# Swapping residues in an antibody against thioredoxin

The target is thioredoxin: MNKIIELTEQNFKNKVLQSKNFFLVDFWAPWCNPCKILAPILEEIAEEYSNISIGKVNIEEYSNIAPMYSIRSIPTLLLFYNSEVLATKVGAISKIQLKEFLDEHIKKNIKTS

The starting Fv, with heavy (HC) and light (LC) chains each numbered sequentially: VH: QVQLQESGPGLVKPSETLSLTCTVSGFNISYAYLHWVRQAPGKGLEWLGVIGLDGSTYYNTPFTSRLTISVDTSKNQFSLKLSSVTAADTAVYYCARTGSGGLDHWGQGTLVTVSS VL: EIVLTQSPDFQSVTPKEKVTITCRASQSVDKYLHWYQQKPDQSPKLLIKHASTLLSGIPSRFSGSGSGTDFTLTINSLEAEDAATYYCQQSYQMPFTFGQGTKLEIK

Predicted structure:
């Protein structure tokens, strides 16, 4: 069972940028209702996708990461691979939409490597 | 250093619109959550609403029909308009921002009296 | 809407005593509970964020504890300058809400 990783200003580089996996990063806040709808979907995806690491940045606690990636709306999902942002999804989405997003970008990058 | 300061008329007539401006400095207004809070004389703090990074707003339930919060990034200002005021809207009005948790910076507050 | 109920409403306290103020939430707010101090004719000042994290520059005699629904602000040895009204506030759910306040006075 993959755990959702708490991402902080201290561990972001090590956990996300130096990861050998695809890394999905969720920017969220506790007062953000669409973020709360997305949270259980991320837990389900973490169990279903062994080749994706998932982490969350609480923008209320760790305010310096979101500006680095020009995050202006929450929730926002960033998909990282090889230290770079591969794709972005803004707003809460269904589990089906999230799986389509992940499958599209993972398949594309597996075929090109 | 982060600073916020409220400005606007201290006296507003009943049924008119209360209008306040908060001028900010020391941070990028486009990357901050910005709040209005008020305090009636001798009473507690009442959260009015917030404007988020993308300009979206959330207003406390009693104010959803009367309150407008907006931002003018070119002037480093955000504003409050409260329509159809009554004596119950007499209060000290504070602007504030969310930092790395809680409302960590507040303006000095401005008293607005609603009186004929 | 999440209602925060503070206890007591008012307390008259002798200097050097330990003071405890409680805040009870009508539903869980996790750790997203903050404490403010407000002196007469001043803006509120954030003391403690996320239940227990003391802000820089706040004296160590202040501490916070709790999670979920029950929270406590403690002043371990009250000083005269601590006479103020104290508010809890939750940021777990919009609308944000404040407790009704606890006024501390010095005997």
């Amino acid at each position: 069972m993959n755990k959702i990783i708490e991402l902080t200003e201290q561990n972001f580089k090590n956990k996300v940028l130096q990861s050998k996996n695809f890394f999905l990063v969720d920017f969220w806040a506790p007062w953000c209702n669409p973020c709360k709808i997305l949270a259980p979907i991320l837990e389900e995806i973490a169990e279903e996708y062994s080749n994706i690491s998932i982490g969350k940045v609480n923008i209320e606690e760790y305010s310096n990461i979101a500006p680095m990636y020009s995050i202006r709306s929450i929730p926002t999902l960033l998909l990282f691979y090889n230290s770079e942002v591969l794709a972005t999804k803004v707003g809460a989405i269904s589990k089906i939409q999230l799986k389509e997003f992940l499958d599209e970008h993972i398949k594309k990058n597996i075929k090109t490597s | 250093q982060v600073q916020l300061q409220e400005s606007g008329p201290g006296l507003v007539k009943p049924s008119e619109t209360l209008s306040l401006t908060c001028t900010v400095s020391g941070f990028n207004i486009s990357y901050a959550y910005l709040h209005w809070v008020r305090q009636a004389p001798g009473k507690g703090l009442e959260w009015l609403g917030v404007i988020g990074l993308d300009g979206s707003t959330y207003y406390n339930t009693p104010f959803t029909s009367r309150l407008t919060i907006s931002v003018d990034t070119s002037k480093n200002q955000f504003s409050l308009k409260l329509s159809s005021v009554t004596a119950a809207d007499t209060a000290v009005y504070y602007c504030a921002r969310t930092g790395s948790g809680g409302l960590d910076h507040w303006g000095q507050g401005t008293l607005v009296t609603v009186s004929s | 809407e999440i209602v925060l109920t503070q206890s007591p409403d008012f307390q008259s306290v002798t200097p050097k005593e330990k003071v405890t103020i409680t805040c009870r939430a009508s539903q869980s707010v996790d750790k997203y509970l903050h404490w403010y101090q407000q002196k007469p004719d001043q803006s509120p000042k954030l003391l403690i964020k996320h239940a227990s994290t003391l802000l820089s520059g706040i004296p160590s005699r202040f501490s916070g504890s709790g999670s979920g629904t029950d929270f406590t602000l403690t002043i371990n040895s009250l000083e005269a300058e601590d006479a103020a009204t104290y508010y809890c506030q939750q940021s777990y759910q919009m609308p944000f809400t404040f407790g009704q306040g606890t006024k501390l006075e010095i005997k």

All structures and binding effects here are computed estimates, untested by experiment.

## HC S to L at position 100

HC S100, in CDR-H3, grazes target E60, E61 and S63. With leucine, the binder likely ranks far below the start, which remains the working design. No reliable pose emerges to explain why.

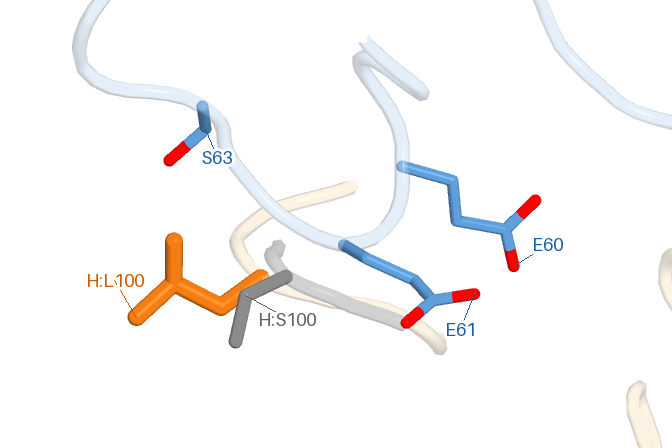
HC S (gray) to L (orange) at position 100, with target E60, E61 and S63 (blue). Here and below, any dashes link polar atoms that lie close in one sampled model; the description keeps to bonds found in a majority of the models.

## HC Y to I at position 31, S to N at 100; LC S to L at 91, F to Y at 96

HC Y31 rests against target P67 and R72, and HC S100 lies near target E60. LC S91 hydrogen-bonds to that glutamate, while LC F96 meets target W31. The predicted outcome is a large affinity loss. The pose is uncertain, and no single swap can be blamed.

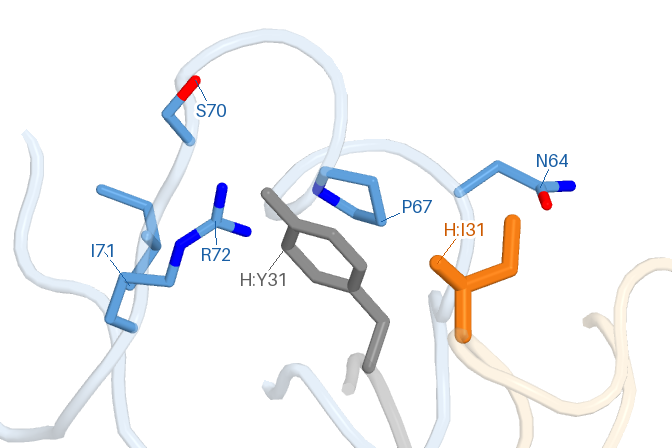
HC Y to I at position 31, with target P67 and R72.

## HC S to R at position 100

Arginine replaces the serine skimming target E60, E61 and S63. The modeled effect on binding is negative. HC R100 reaches target E9 to form a salt bridge, which leaves the loss unexplained.

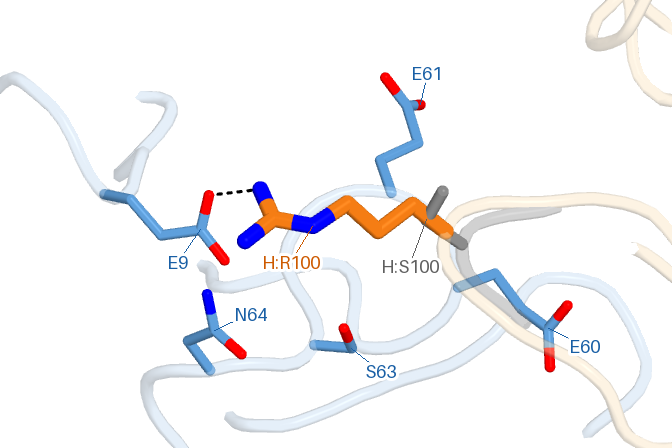
HC S to R at position 100, with target E9, E60 and E61.

## LC S to K at position 91

LC S91, in CDR-L3, hydrogen-bonds to target E60. With lysine, the binder is predicted to hold much more firmly, and this becomes the working design.

LC K91 forms a salt bridge with target E60, and HC T98 now packs against that glutamate. Target E61 trades its salt bridge with LC K31 for one with LC K49, while LC Y32 loses its hydrogen bond to target N58. In this background, charge pairing and the rearrangement around it probably both contribute.

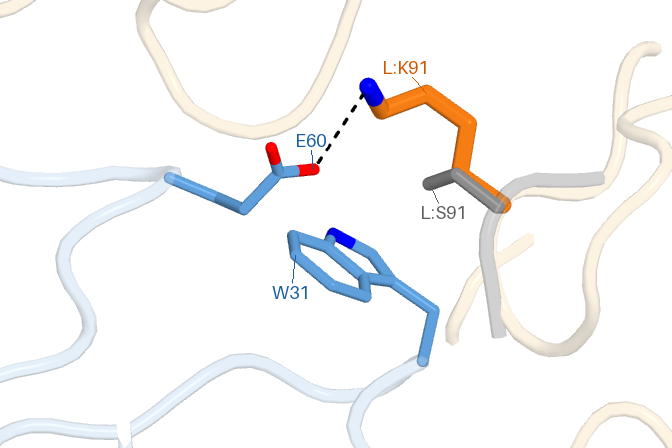
LC S to K at position 91, with target W31 and E60.

## LC Q to E at position 93

LC Q93 only brushes target W31. The swap leaves the complex's predicted stability about unchanged and is not kept. Glutamate makes the same faint contact, so its charge probably matters little.

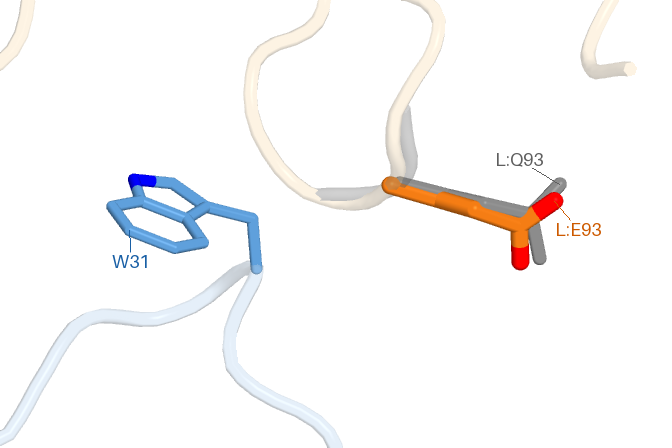
LC Q to E at position 93, with target W31.

## HC Y to F at position 33

HC Y33, in CDR-H1, lies against target W31 and I59. Predicted binding remains comparable, and tyrosine stays. Phenylalanine preserves both contacts, suggesting that the hydroxyl is dispensable.

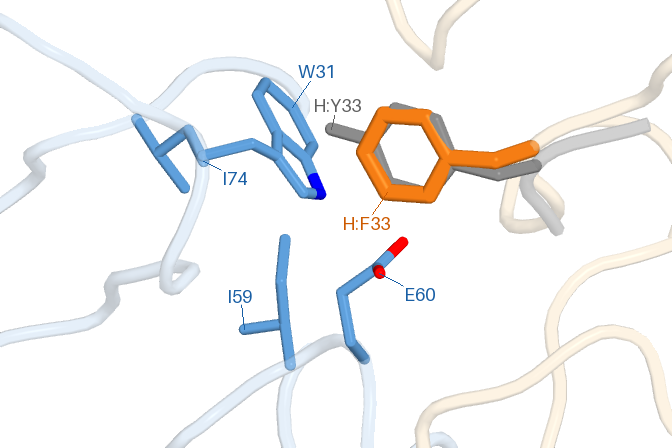
HC Y to F at position 33, with target W31 and I59.

## HC Y to F at position 33, S to L at 100, D to L at 104

HC Y33 meets target W31 and I59, HC S100 grazes target E60 and E61, and HC D104 has no lasting contact. This variant likely ranks above the working design and replaces it.

The contacts hardly change and do not explain the gain. HC L100, damaging alone in the starting design, is tolerated here, so context appears to matter.

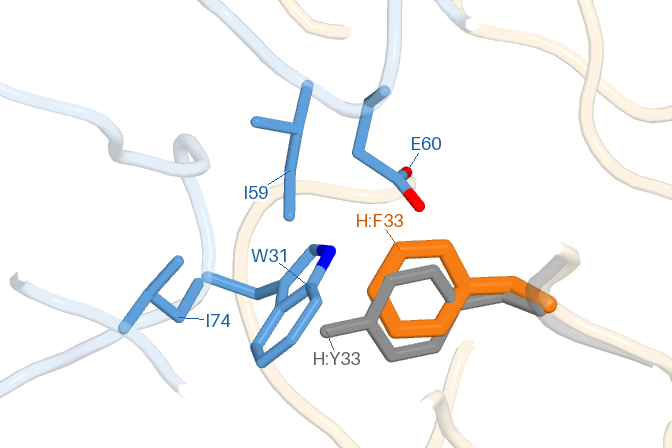
HC Y to F at position 33, with target W31 and I59.

## HC F to I at position 33

HC F33 presses against target W31 and I59. The prediction is a loss of affinity. Isoleucine only skims them, although HC D54 gains a backbone hydrogen bond to target R72. A short, branched side chain probably covers this hydrophobic patch less well than a ring.

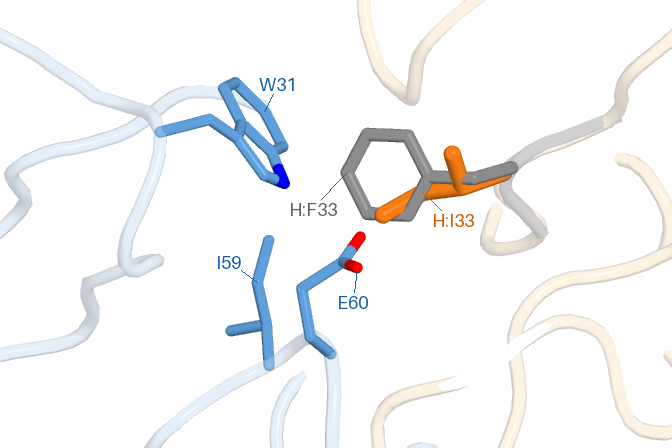
HC F to I at position 33, with target W31, I59 and E60.

## HC L to P at position 53, L to G at 100; LC F to L at 96

HC L53 holds target R72 through packing and a backbone hydrogen bond, HC L100 grazes target E60 and E61, and LC F96 meets target W31. The computed effect on binding is neutral, so none is kept.

Proline preserves both interactions, HC G100 and D54 gain backbone bonds to target E60 and R72 respectively, and LC L96 loses contact. These changes may cancel.

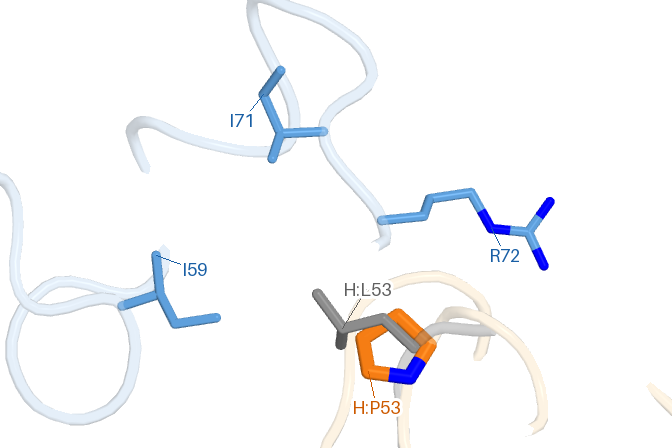
HC L to P at position 53, with target I71 and R72.

## LC H to K at position 50, K to T at 91, M to Y at 94

LC H50 lies against target E61, LC K91 pairs with target E60, and LC M94 meets target W31. The variant is expected to hold less firmly.

LC K50 forms salt bridges with target E6 and E61, and LC Y94 retains the packing, but threonine loses the bridge to target E60. Extra charge pairs do not guarantee a gain.

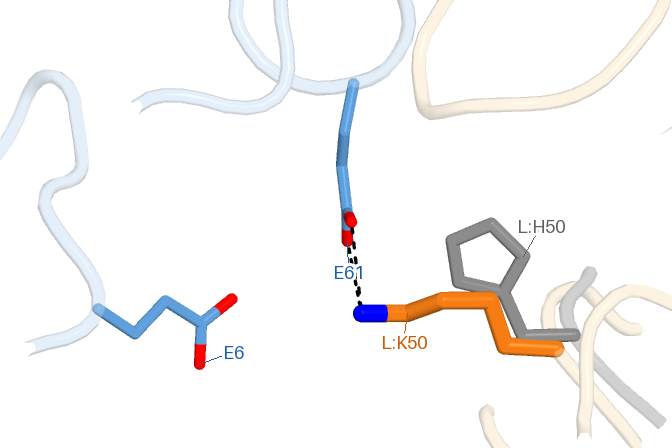
LC H to K at position 50, with target E6 and E61.

## HC D to E at position 54, G to K at 99; LC Y to R at 92, M to D at 94

HC D54 and G99 brush target R72 and E60 respectively, while LC Y92 and M94 pack against target K36 and W31. The swaps strongly destabilize the modeled complex. No dependable pose results, though charges at packing positions may be costly to bury.

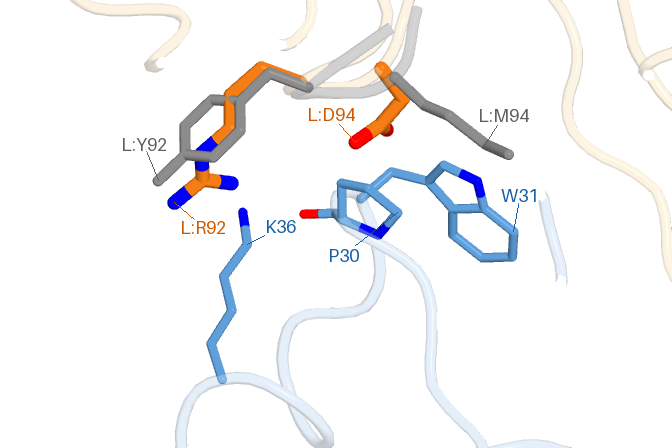
LC M to D at position 94 and Y to R at 92, overlaid on the earlier pose, with target P30, W31 and K36.

## LC K to Y at position 91

LC K91 makes a salt bridge with target E60. With tyrosine, predicted binding deteriorates sharply. The ring packs against target P30, W31 and E60, and hydrogen bonds appear elsewhere, but it may crowd the glutamate without balancing its charge.

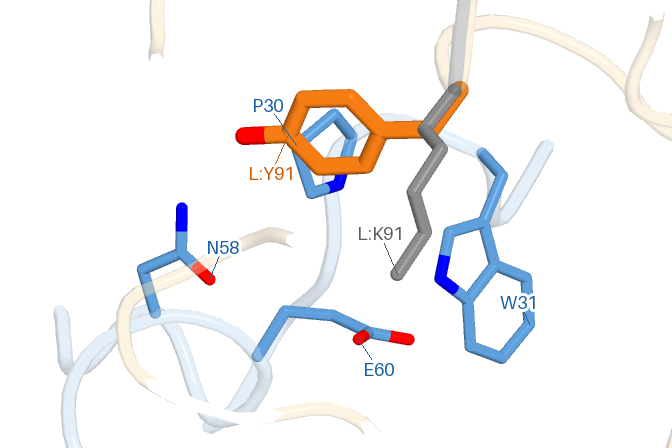
LC K to Y at position 91, with target P30, W31 and E60.

## HC S to D at position 30, G to A at 99; LC Y to F at 92

HC S30 and G99 skim target R72 and E60 respectively, and LC Y92 engages target K36 through packing and a backbone bond. The variant likely ranks alongside the working design, which stays.

HC D30 settles against target R72, and alanine remains peripheral. LC F92 keeps both interactions, suggesting that they need no hydroxyl.

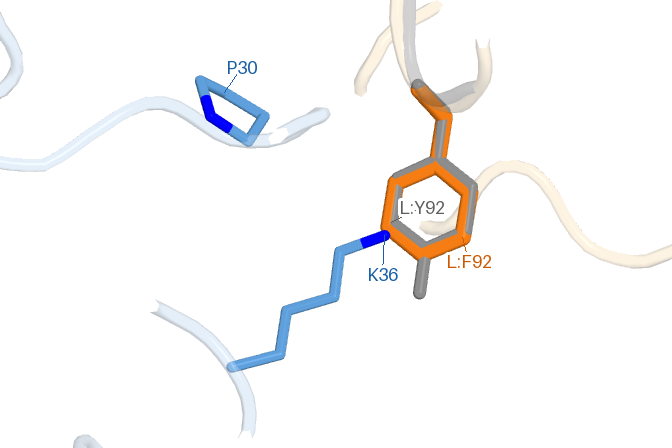
LC Y to F at position 92, with target P30 and K36.

## HC S to W at position 30, D to Q at 54; LC Y to Q at 32, Y to E at 92

HC S30 and D54 graze target R72, while LC Y32 and Y92 cover target P30 and K36 respectively. A large affinity loss is predicted.

LC E92 gains a salt bridge with target K36, but target R72 loses its packing with HC Y31 and its hydrogen bond with HC L53. That disruption, or removing the LC rings, may outweigh the new bridge.

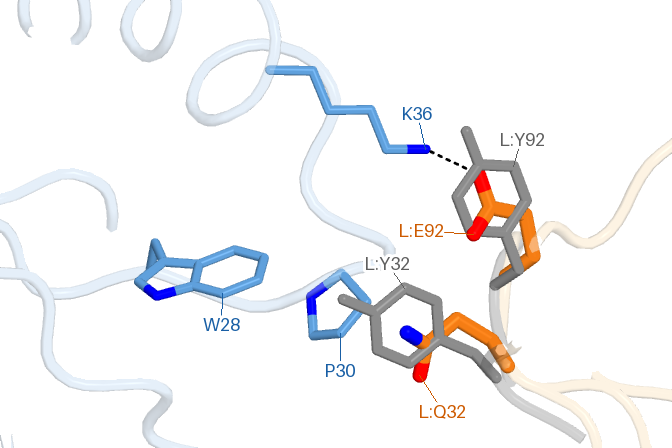
LC Y to E at position 92 and Y to Q at 32, with target W28, P30 and K36.

## LC K to S at position 91

Serine returns in place of the lysine paired with target E60. The modeled effect on binding is neutral, and lysine stays. Serine merely brushes target P30, W31 and E60. The salt bridge therefore seems dispensable in this background, despite lysine's earlier large benefit.

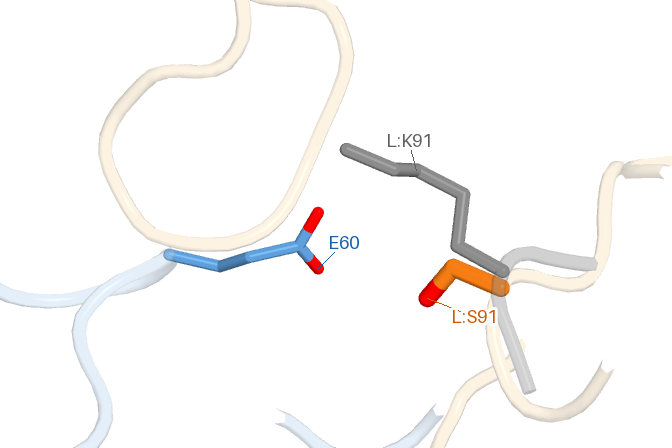
LC K to S at position 91, with target E60.

## HC Y to D at position 31, F to R at 33, L to R at 53, G to L at 101

HC Y31 and L53 contact target R72, HC F33 covers target W31 and I59, and HC G101 bonds backbone to backbone with target E60. The variant is predicted to hold far less firmly. Its placement is unreliable, but replacing hydrophobic packing with charges is a plausible cause.

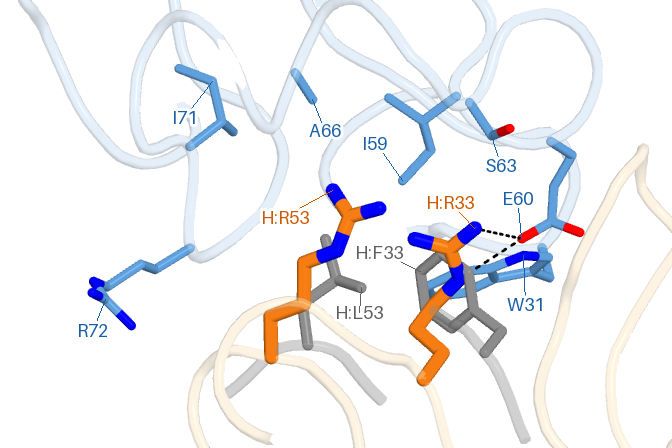
HC L to R at position 53 and F to R at 33, with target W31, I59 and R72.

## HC Y to A at position 31, F to M at 33, D to S at 54, G to F at 101

HC Y31 spans target P67, S70 and R72, while HC F33, D54 and G101 touch target W31, R72 and E60 respectively. The swaps greatly destabilize the computed complex, leaving no trustworthy pose. Lost rings, or bulk at the glycine's close backbone contact, could be responsible.

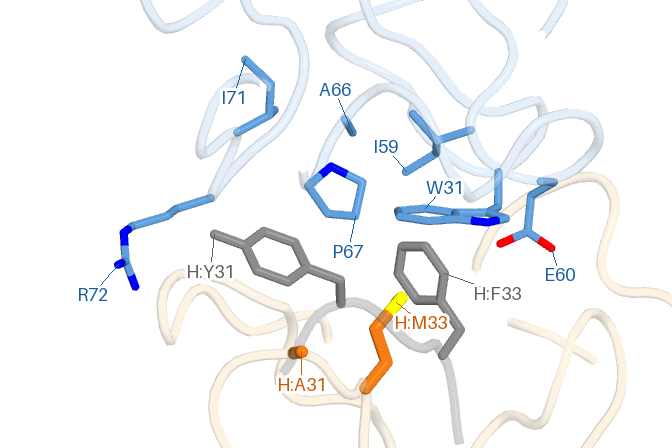
HC Y to A at position 31 and F to M at 33, with target W31, I59, P67 and R72.

## HC G to L at position 52, L to P at 53, T to V at 98; LC Q to E at 93

HC G52 has no stable contact, HC L53 holds target R72, HC T98 meets target E60, and LC Q93 brushes target W31. Predicted binding improves, and all four swaps are carried forward.

HC L52 now packs against target W31, while the other swapped positions keep their contacts. HC Y31 and F33 extend to target I71 and E60 respectively, and HC D54 regains its backbone bond to target R72. Fuller packing probably helps, though no swap can be credited alone.

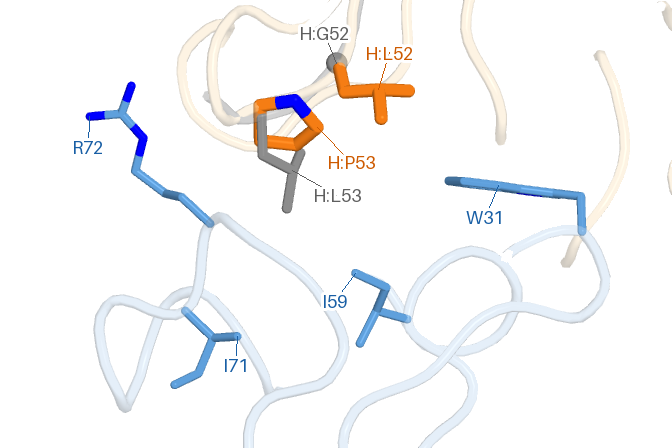
HC L to P at position 53 and G to L at 52, with target W31, I59, I71 and R72.

## What thioredoxin wants from a binder

The best design overall, predicted to bind far better than the start: VH: QVQLQESGPGLVKPSETLSLTCTVSGFNISYAFLHWVRQAPGKGLEWLGVILPDGSTYYNTPFTSRLTISVDTSKNQFSLKLSSVTAADTAVYYCARVGLGGLLHWGQGTLVTVSS VL: EIVLTQSPDFQSVTPKEKVTITCRASQSVDKYLHWYQQKPDQSPKLLIKHASTLLSGIPSRFSGSGSGTDFTLTINSLEAEDAATYYCQQKYEMPFTFGQGTKLEIK

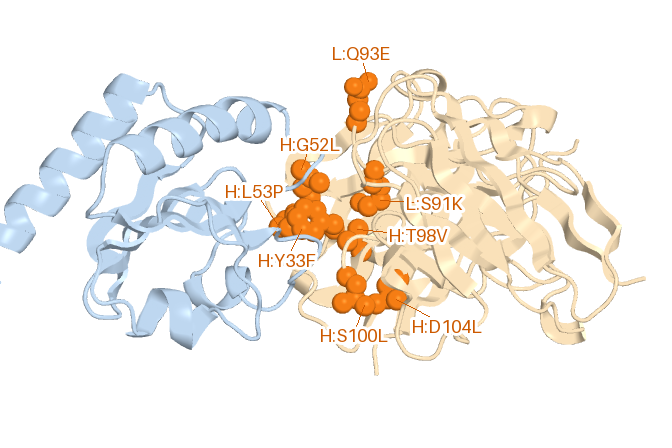
The final complex, with the target pale blue, the binder pale orange and side chains changed from the start as orange spheres.

The predictions favor hydrophobic cover for target W31 and I59: an aromatic ring at HC position 33, accompanied by HC L52 and LC M94 and F96. Rings also appear suited to HC position 31 and LC positions 32 and 92, against target P67, P30 and K36 respectively. Backbone bonds from HC P53 and D54 hold target R72, and one from the small HC G101 holds target E60.

The acidic target E60 and E61 pair with LC K91 and K49. At LC position 91, the predictions favor lysine, tolerate serine in some backgrounds and reject tyrosine. They also argue against isoleucine at HC position 33, arginine at HC position 100, and combinations that put charges at packing positions or bulk at HC G101.